# Nanobody mutations against a Pontibacter DUF6980 domain-containing protein

Target sequence: MELEQFKELHARFFGKELPEEVTASEEYEAYIDAIHENEECYNWATAEKLKASGFDYEGYCCMMMADKVHESLDEDGEVKYDDPDVIINKWDEGLYGIPVYNGSATMVVINYCPWCGSKLIK

Starting nanobody: EVQLVESGGGLVQPGRSLTLSCAASGFTFSGSYMGWYRQAPGKQRELVAAILSSDTWEADSVKGRFTISRDNAKNSIYLQMNSLRPEDTALYYCARLRMQGSRDKEVWGQGTQVTVSS

The two are predicted to dock like this:
């Protein structure tokens, strides 16, 4: 699926309450498949989501990292403590870690992005 | 109120060692991640070492030469600096590491000067 076609489908489907005949359609299935299987479509859709929330995603090594850091924050931009859906936390100097939920406030520092492989802080 | 007091800086020759100390108060120290930062004249402040519970991180520029440690009973962190170089000359600060989105206030002490020169 070309990106311009994906953008048109996204405008029709995203954030809408859709009847069953639409969500069962081949067109809707192709739209969903593109989100999961097409990196360019995923990156664009994720950027639009982050823009809409006012999150500055352009300083990140990839859209997946940006999205996961965004998921560590609530709607007020404050850190979500003890949320098991949070898998990445970022510190002010660009240090990243994976939280460990084991009854201690522990963190595993990572030096490379697990999605794009970029070296994080030096 | 959060307070951070750095000490142990000085003038040393290249290749020598120093140990920096930081005494912290006004927050739950044992639950906080801590870092050593440095700022050379005309440069931005940079993180050089961090301690997250028992795990440590050191910047590539100091890895193998600097070691961060902590003593929760004394509310203190330390920076052992070995094989010092002129480019390590800076004002050294300790601080809490702050997660992006944390409500914790950014607090800095006065720092401790390290000068490495022949």
């Amino acid at each position: 699926m070309e990106l311009e076609q994906f953008k048109e489908l996204h405008a029709r489907f995203f954030g809408k309450e859709l009847p069953e005949e639409v969500t069962a359609s081949e067109e809707y299935e192709a739209y969903i498949d593109a989100i999961h299987e097409n990196e360019e479509c995923y990156n664009w859709a994720t950027a639009e989501k982050l823009k809409a929330s006012g999150f500055d995603y352009e300083g990140y090594c990839c859209m997946m990292m940006a999205d996961k850091v965004h998921e560590s924050l609530d709607e007020d931009g404050e850190v979500k403590y003890d949320d098991p859906d949070v898998i990445i936390n970022k510190w002010d100097e660009g240090l990243y870690g994976i939280p460990v939920y084991n009854g201690s406030a522990t963190m595993v520092v990572i030096n490379y992005c697990p999605w794009c492989g970029s070296k994080l802080i030096k | 109120e959060v307070q951070l007091v750095e000490s142990g800086g000085g003038l040393v020759q290249p290749g020598r060692s120093l140990t920096l100390s930081c005494a912290a108060s006004g927050f739950t120290f044992s639950g906080s991640y801590m870092g050593w930062y440095r700022q050379a004249p005309g440069k931005q402040r940079e993180l050089v070492a961090a301690i997250l519970s028992s795990d440590t991180w050191e910047a590539d520029s100091v890895k193998g030469r600097f070691t961060i440690s902590r003593d929760n009973a004394k509310n203190s962190i330390y920076l052992q600096m070995n094989s010092l170089r002129p480019e390590d000359t800076a004002l050294y600060y300790c601080a809490r590491l702050r997660m992006q989105g944390s409500r914790d206030k950014e607090v800095w002490g006065q720092g401790t000067q390290v000068t490495v020169s022949s």

The site on this DUF6980 protein comprises strand residues around Trp91 and Val109 and nearby loops bearing Glu78, Val79 and Glu93. The nanobody's CDR3 forms backbone hydrogen bonds with target Val79, Lys90 and Asp92, while CDR1, CDR2 and the framework add side-chain contacts. Numbering is sequential along each chain.

All structures and binding effects described here are computational predictions, not measurements. Each mutant is compared with the parent sequence, meaning the best design so far.

## 1. Gly31Ser/Leu97Ile

What follows from adding a serine and moving a leucine's branch point?

Prediction: The mutant outperforms the start in silico and becomes the parent sequence. Leu97 contacts only target Trp91, whereas Ile97 also reaches Asp92 and Leu95, suggesting a closer fit. Ser31 grazes target Ala105, and neighbouring contacts rearrange, with nanobody Tyr37 gaining a hydrogen bond to target Glu93. Neither mutation can be credited alone.

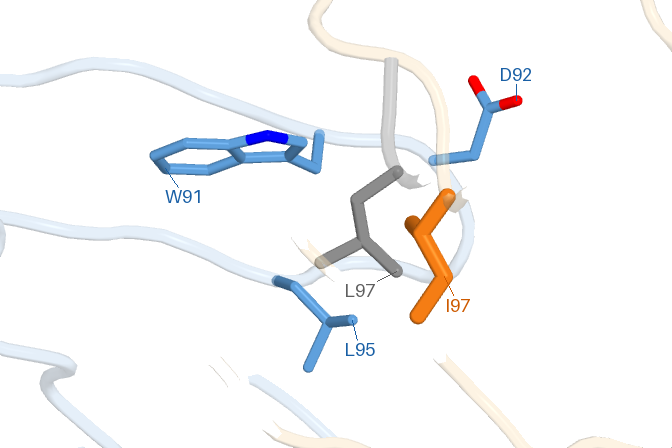
Leu97Ile beside target Trp91, Asp92 and Leu95, with the old side chain gray, the new one orange and target residues blue. Dashes in these pictures mark polar contacts in a single prediction; the text goes by what most predictions agree on, which may be fewer bonds.

## 2. Tyr33Lys/Asp55Ile

How does adding a charge in CDR1 and removing one in CDR2 affect binding?

Prediction: This pair scores far below the parent sequence, with no reliable pose. Tyr33 normally lies against target Trp91, Leu95 and Val109, a nonpolar patch that probably suits lysine poorly. Isoleucine also cannot reproduce Asp55's hydrogen bond to the target Val109 backbone.

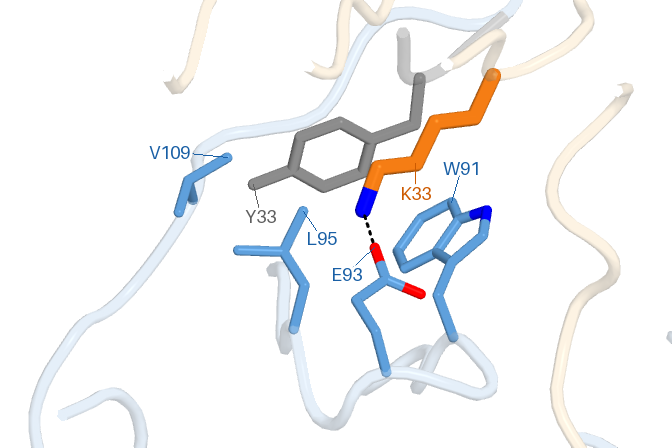
Tyr33Lys near target Trp91, Leu95 and Val109.

## 3. Gly101Tyr/Ser102Leu

What if two small CDR3 residues grow?

Prediction: Binding is expected to fall sharply, and the nanobody's placement becomes uncertain. In the parent sequence, Gly101 bonds backbone to backbone with target Val79, which Ser102 only brushes. Larger side chains may obstruct this close approach.

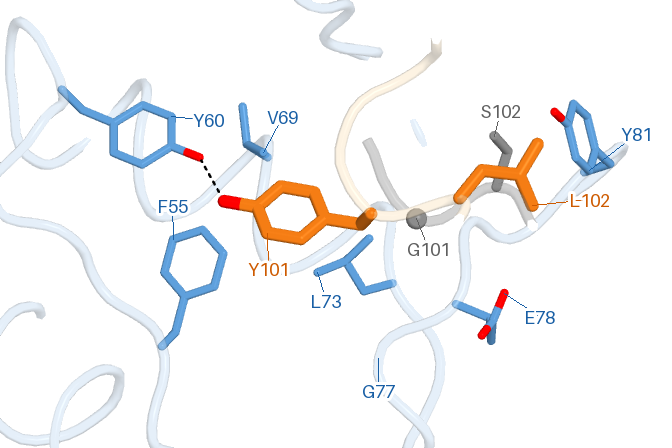
Gly101Tyr/Ser102Leu near target Phe55, Leu73 and Tyr81.

## 4. Asp55Tyr/Met99Pro

How do tyrosine in CDR2 and proline in CDR3 fare?

Prediction: They make a much poorer predicted binder, without a dependable pose. Met99 ordinarily rests on target Val79, Asn89 and Trp91. Proline lacks that reach and may distort the bonded backbone on either side, while Tyr55 removes the carboxylate that bonds to target Val109.

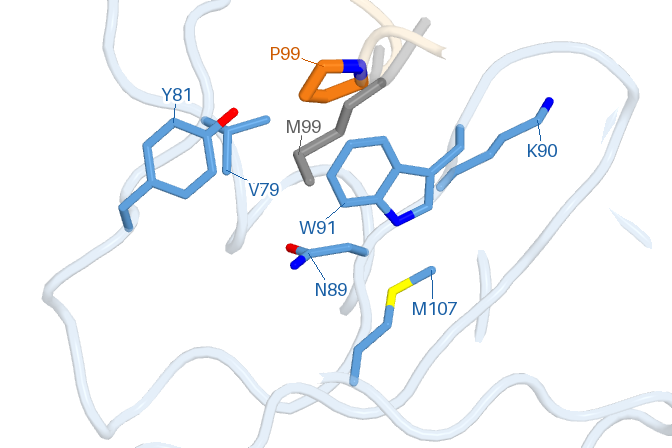
Met99Pro beside target Val79, Asn89 and Trp91.

## 5. Tyr33Lys/Arg98Tyr

What happens when Lys33 accompanies an aromatic residue at 98?

Prediction: The mutant underperforms badly in silico, and no trustworthy complex emerges. It gives up both Tyr33's ring against target Trp91 and the charge behind Arg98's salt bridge to target Asp92. Either loss could be responsible.

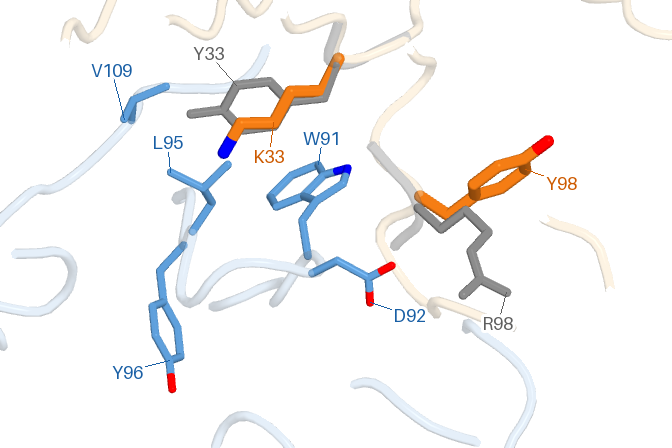
Tyr33Lys/Arg98Tyr laid onto the earlier pose, near target Trp91 and Asp92.

## 6. Trp57Leu/Gln100Ile

What do aliphatic side chains do at these positions?

Prediction: The pair is predicted to boost binding and is carried forward. Ile100 loses glutamine's hydrogen bond to target Tyr60 but keeps the backbone bond to Lys90 and adds packing against Trp91 and Asp92. Leu57 touches target Ile121, as tryptophan does. The added packing plausibly outweighs the losses, which include Asp55's hydrogen bond to target Val109, though the mutations are not tested separately.

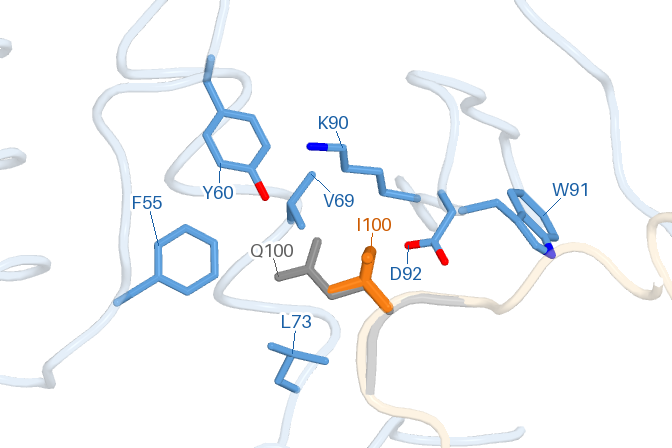
Gln100Ile among target Tyr60, Lys90, Trp91 and Asp92.

## 7. Met99Pro/Ile100Val

How does CDR3 respond to proline followed by valine?

Prediction: It scores far below the new parent sequence and cannot be placed with confidence. Valine only trims Ile100, so the likelier cause is proline, which removes Met99's long side chain and may disturb the adjacent backbone bond to target Lys90.

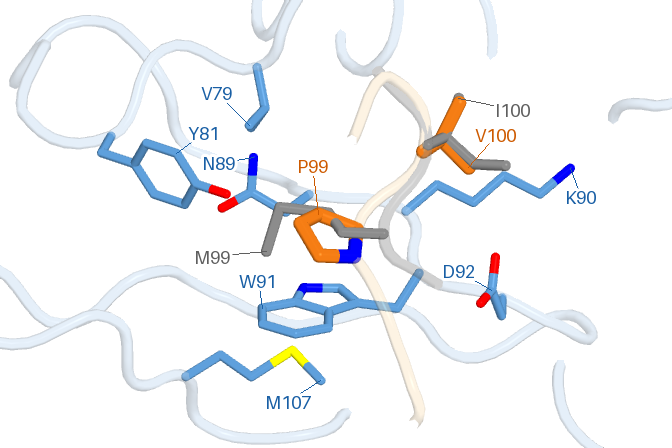
Met99Pro/Ile100Val near target Val79, Lys90 and Trp91.

## 8. Tyr33Ile/Gly101Tyr

What if CDR1 loses a tyrosine and CDR3 gains one?

Prediction: Modelled binding drops steeply. Tyr101 reaches target Phe55 and Leu73, but glycine's bond to target Val79 disappears. Ile33 keeps target Trp91 and exchanges Leu95 for Met107. The pose shifts and CDR2 loses contacts with target Val109 and Ile121, so the new packing apparently fails to compensate.

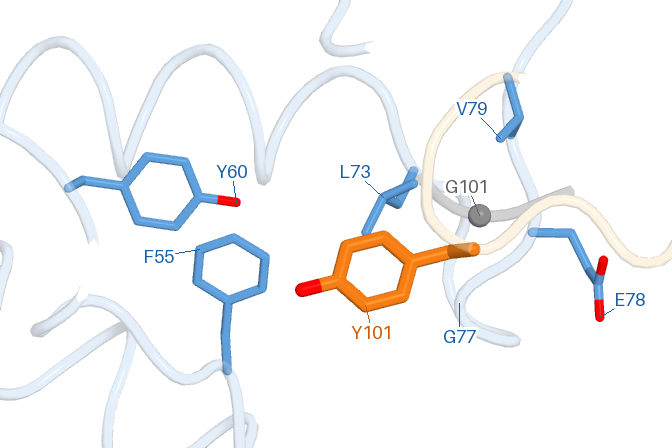
Gly101Tyr beside target Phe55, Leu73 and Val79.

## 9. Leu52Phe/Asp55Leu

How does a bulkier, more hydrophobic CDR2 perform?

Prediction: It is a far poorer predicted binder, with an unresolved pose. Leu52 normally fits among target Trp91, Met107 and Val109, where a rigid phenyl ring may be too large. Replacing Asp55 beside target Val109 may add to the cost.

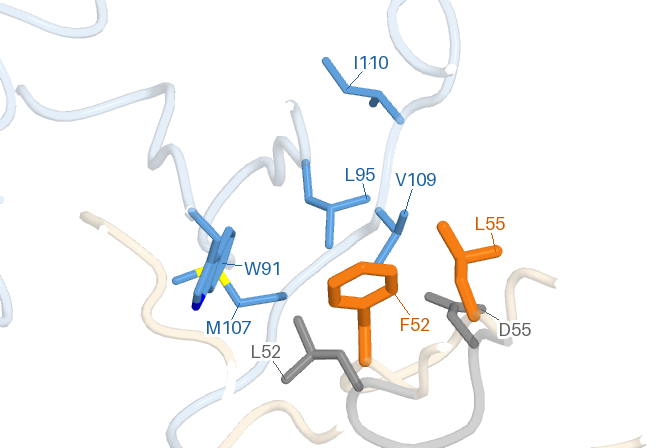
Leu52Phe/Asp55Leu laid onto the earlier pose, near target Trp91, Met107 and Val109.

## 10. Leu57Thr/Arg98Gln

What is the effect of two neutral, polar replacements?

Prediction: They are predicted to diminish binding greatly, leaving the geometry uncertain. Threonine offers target Ile121 less nonpolar surface than leucine, and glutamine lacks arginine's charge opposite target Asp92. Both changes could matter.

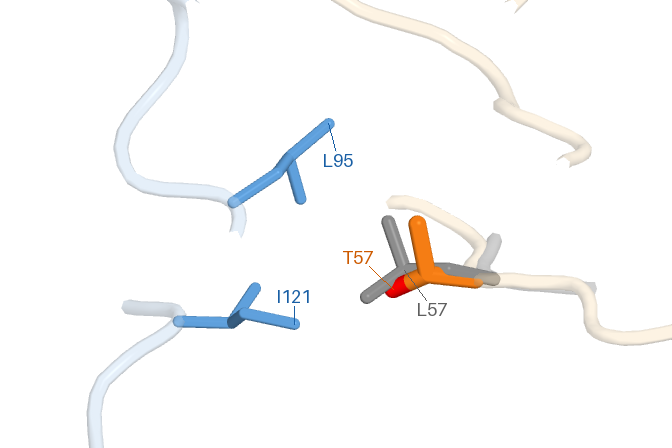
Leu57Thr laid onto the earlier pose, near target Leu95 and Ile121.

## 11. Asp55Leu/Leu57Met

What if Leu55 is paired with a flexible methionine?

Prediction: The mutant scores below the parent sequence. Leu55 retains aspartate's contact with target Val109, and Met57 reaches target Leu95 in addition to Ile121. Nanobody Leu52, however, loses target Trp91, which may offset that gain.

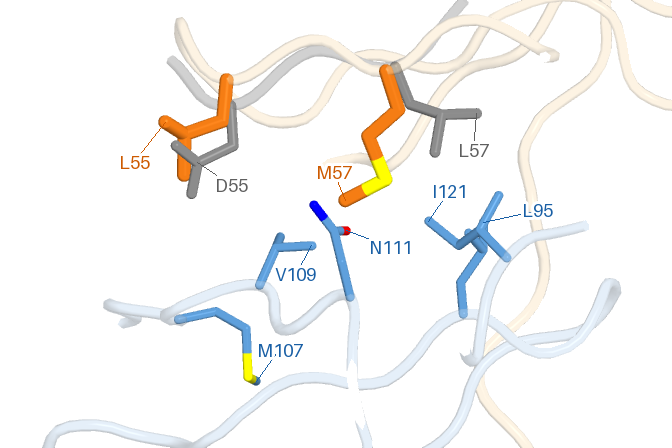
Asp55Leu/Leu57Met beside target Leu95, Val109 and Ile121.

## 12. Ile97Phe/Met99Leu

How do different hydrophobic shapes fare in CDR3?

Prediction: These underperform by a wide margin in silico. Both positions still touch target Trp91, but Phe97 trades target Asp92 for Glu93, and Leu99 trades target Val79 for Met107. Nanobody Leu47 and Leu52 also lose packing, suggesting that shape matters beyond hydrophobicity.

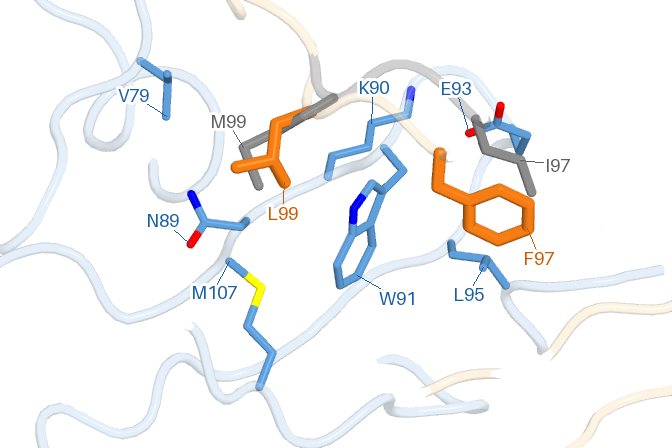
Ile97Phe/Met99Leu near target Val79, Trp91, Glu93 and Met107.

## 13. Tyr33Gln/Arg98His

What follows from glutamine at 33 and histidine at 98?

Prediction: Computed binding is much weaker, with no convincing pose. Glutamine lacks the aromatic face that Tyr33 offers target Trp91 and Leu95. Histidine, shorter than arginine and mostly neutral, probably complements target Asp92 less well.

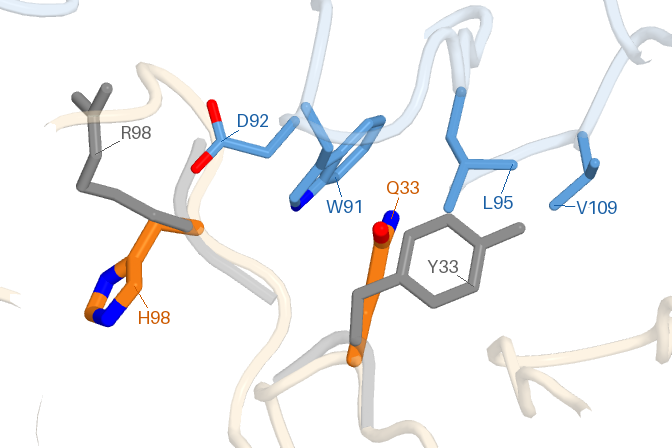
Tyr33Gln/Arg98His laid onto the earlier pose, near target Trp91, Asp92 and Leu95.

## 14. Leu52Ile/Gly101Val

What does branching next to the backbone do here?

Prediction: The mutant scores far below the parent sequence, and its docking is unclear. Valine may prevent the conformation that lets Gly101 bond to target Val79, while isoleucine could alter Leu52's fit against target Trp91, Met107 and Val109.

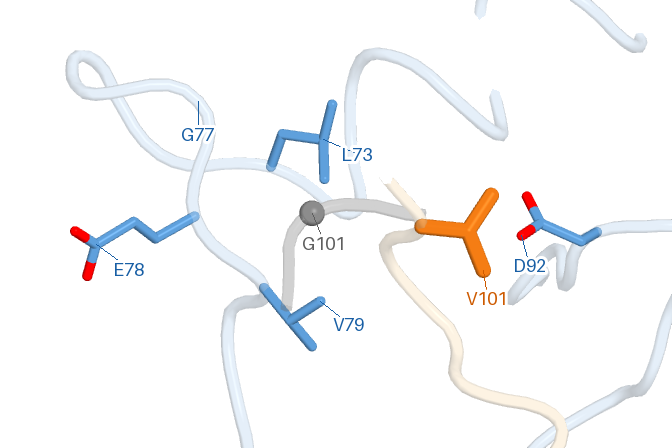
Gly101Val laid onto the earlier pose, near target Leu73 and Val79.

## 15. Ser31Leu/Gly101His

How does enlarging one residue each in CDR1 and CDR3 turn out?

Prediction: The result is a much poorer predicted binder. Leu31, like serine, only skims target Ala105. His101 meets target Leu73 but forfeits the backbone bond to Val79, the more likely source of the decline.

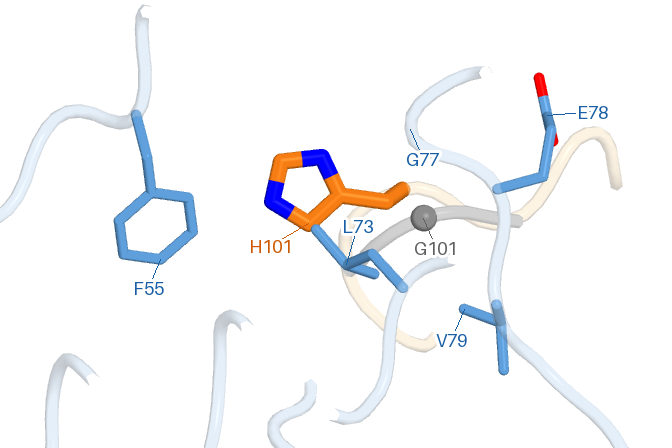
Gly101His beside target Leu73 and Val79.

## 16. Met99Pro/Ile100Gln

What if glutamine returns to 100 alongside a proline?

Prediction: The pair is expected to diminish binding severely, and no pose is well supported. It removes two nonpolar side chains that contact target Trp91. Pro99 has now fared poorly with different partners, which implicates it without isolating it.

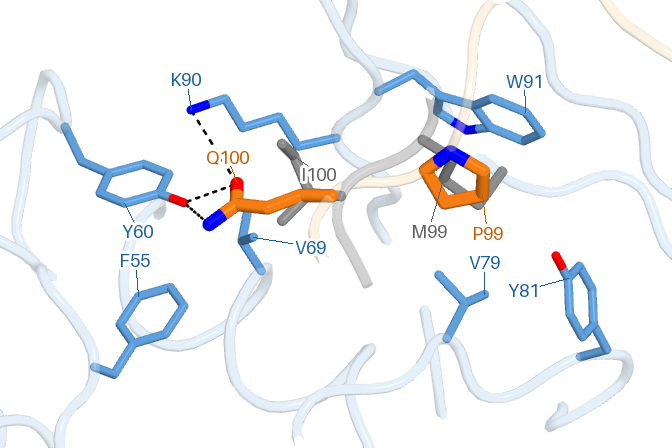
Met99Pro/Ile100Gln near target Tyr60, Val79, Lys90 and Trp91.

## 17. Leu57Trp/Arg98Lys

What if tryptophan returns to 57 and lysine replaces arginine?

Prediction: This mutant outperforms the parent sequence in silico and replaces it. Trp57 keeps leucine's contact with target Ile121. Lys98 preserves the positive charge and the backbone bond to target Asp92, but not the salt bridge. These contacts do not explain the improvement.

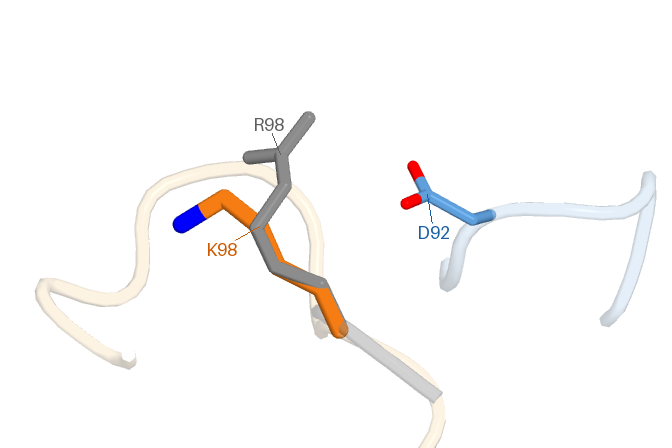
Arg98Lys beside target Asp92.

## 18. Gly101Leu/Arg103Gly

What happens when CDR3 loses one glycine and gains another?

Prediction: Predicted binding falls far below that of the updated parent sequence, with no credible placement. Leu101 may hinder the backbone's approach to target Val79, and Gly103 cannot supply arginine's packing and salt bridge with target Glu78.

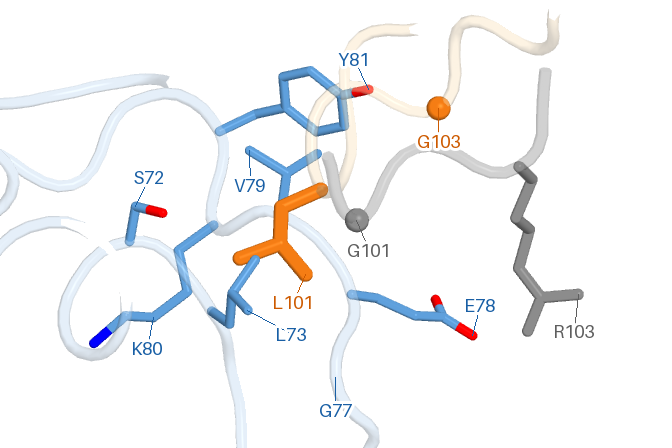
Gly101Leu/Arg103Gly laid onto the earlier pose, near target Glu78 and Val79.

## 19. Tyr33Arg/Arg103Thr

What if CDR1 gains an arginine and CDR3 loses one?

Prediction: The mutant underperforms heavily in silico. Arg33 keeps tyrosine's contacts with target Trp91 and Leu95 but brings charge to a nonpolar patch. Thr103 loses the salt bridge to target Glu78 and hardly reaches it. Either change could outweigh the gains, which include a salt bridge from nanobody Asp60 to target Lys119.

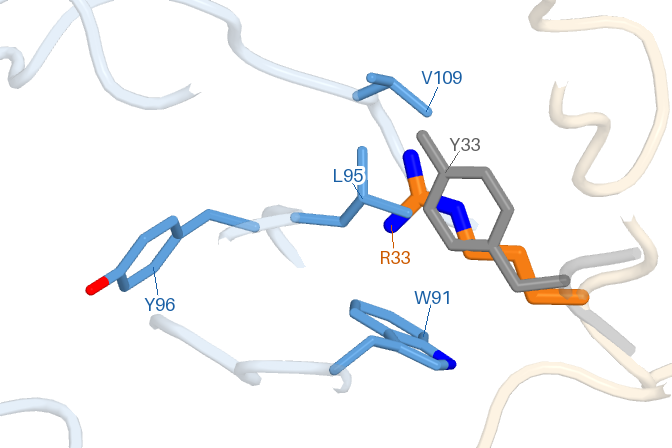
Tyr33Arg beside target Trp91 and Leu95.

## What the target wants from a binder

The best design is mutant 17, which carries Gly31Ser/Leu97Ile/Arg98Lys/Gln100Ile. It scores far above the start and has a confidently predicted interface.

Final sequence: EVQLVESGGGLVQPGRSLTLSCAASGFTFSSSYMGWYRQAPGKQRELVAAILSSDTWEADSVKGRFTISRDNAKNSIYLQMNSLRPEDTALYYCARIKMIGSRDKEVWGQGTQVTVSS

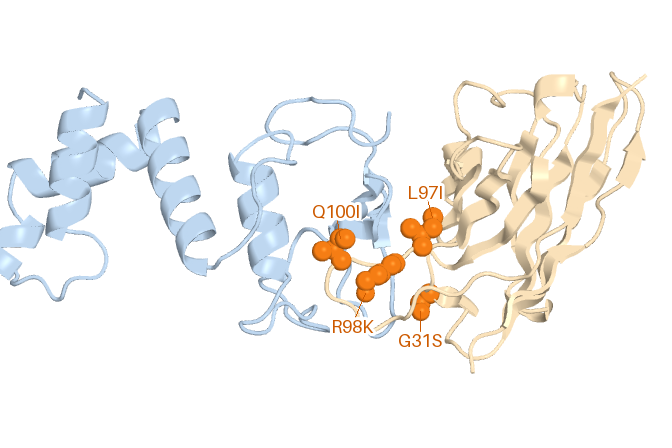
The final complex, with the target pale blue, the nanobody pale orange and side chains that differ from the start as orange spheres.

The predictions favor a CDR3 whose backbone at 98, 100 and 101 bonds to target Asp92, Lys90 and Val79, respectively. Around target Trp91 they favor closely fitted nonpolar surfaces from nanobody Tyr33, Leu52, Ile97, Met99 and Ile100. Positive residues appear to suit the acidic neighbours: Arg103 pairs with target Glu78, and Lys98 serves beside target Asp92 even without a salt bridge. In CDR2, Asp55 is retained against target Val109, while either tryptophan or leucine at 57 covers target Ile121.

Because the mutations come in pairs, individual preferences remain inferences. Within that limit, the predictions favor keeping glycine at 101 and avoiding proline at 99, phenylalanine at 52 or 97, hydrophobic replacements at 55, loss of the ring at 33, and loss of positive charge at 98 or 103.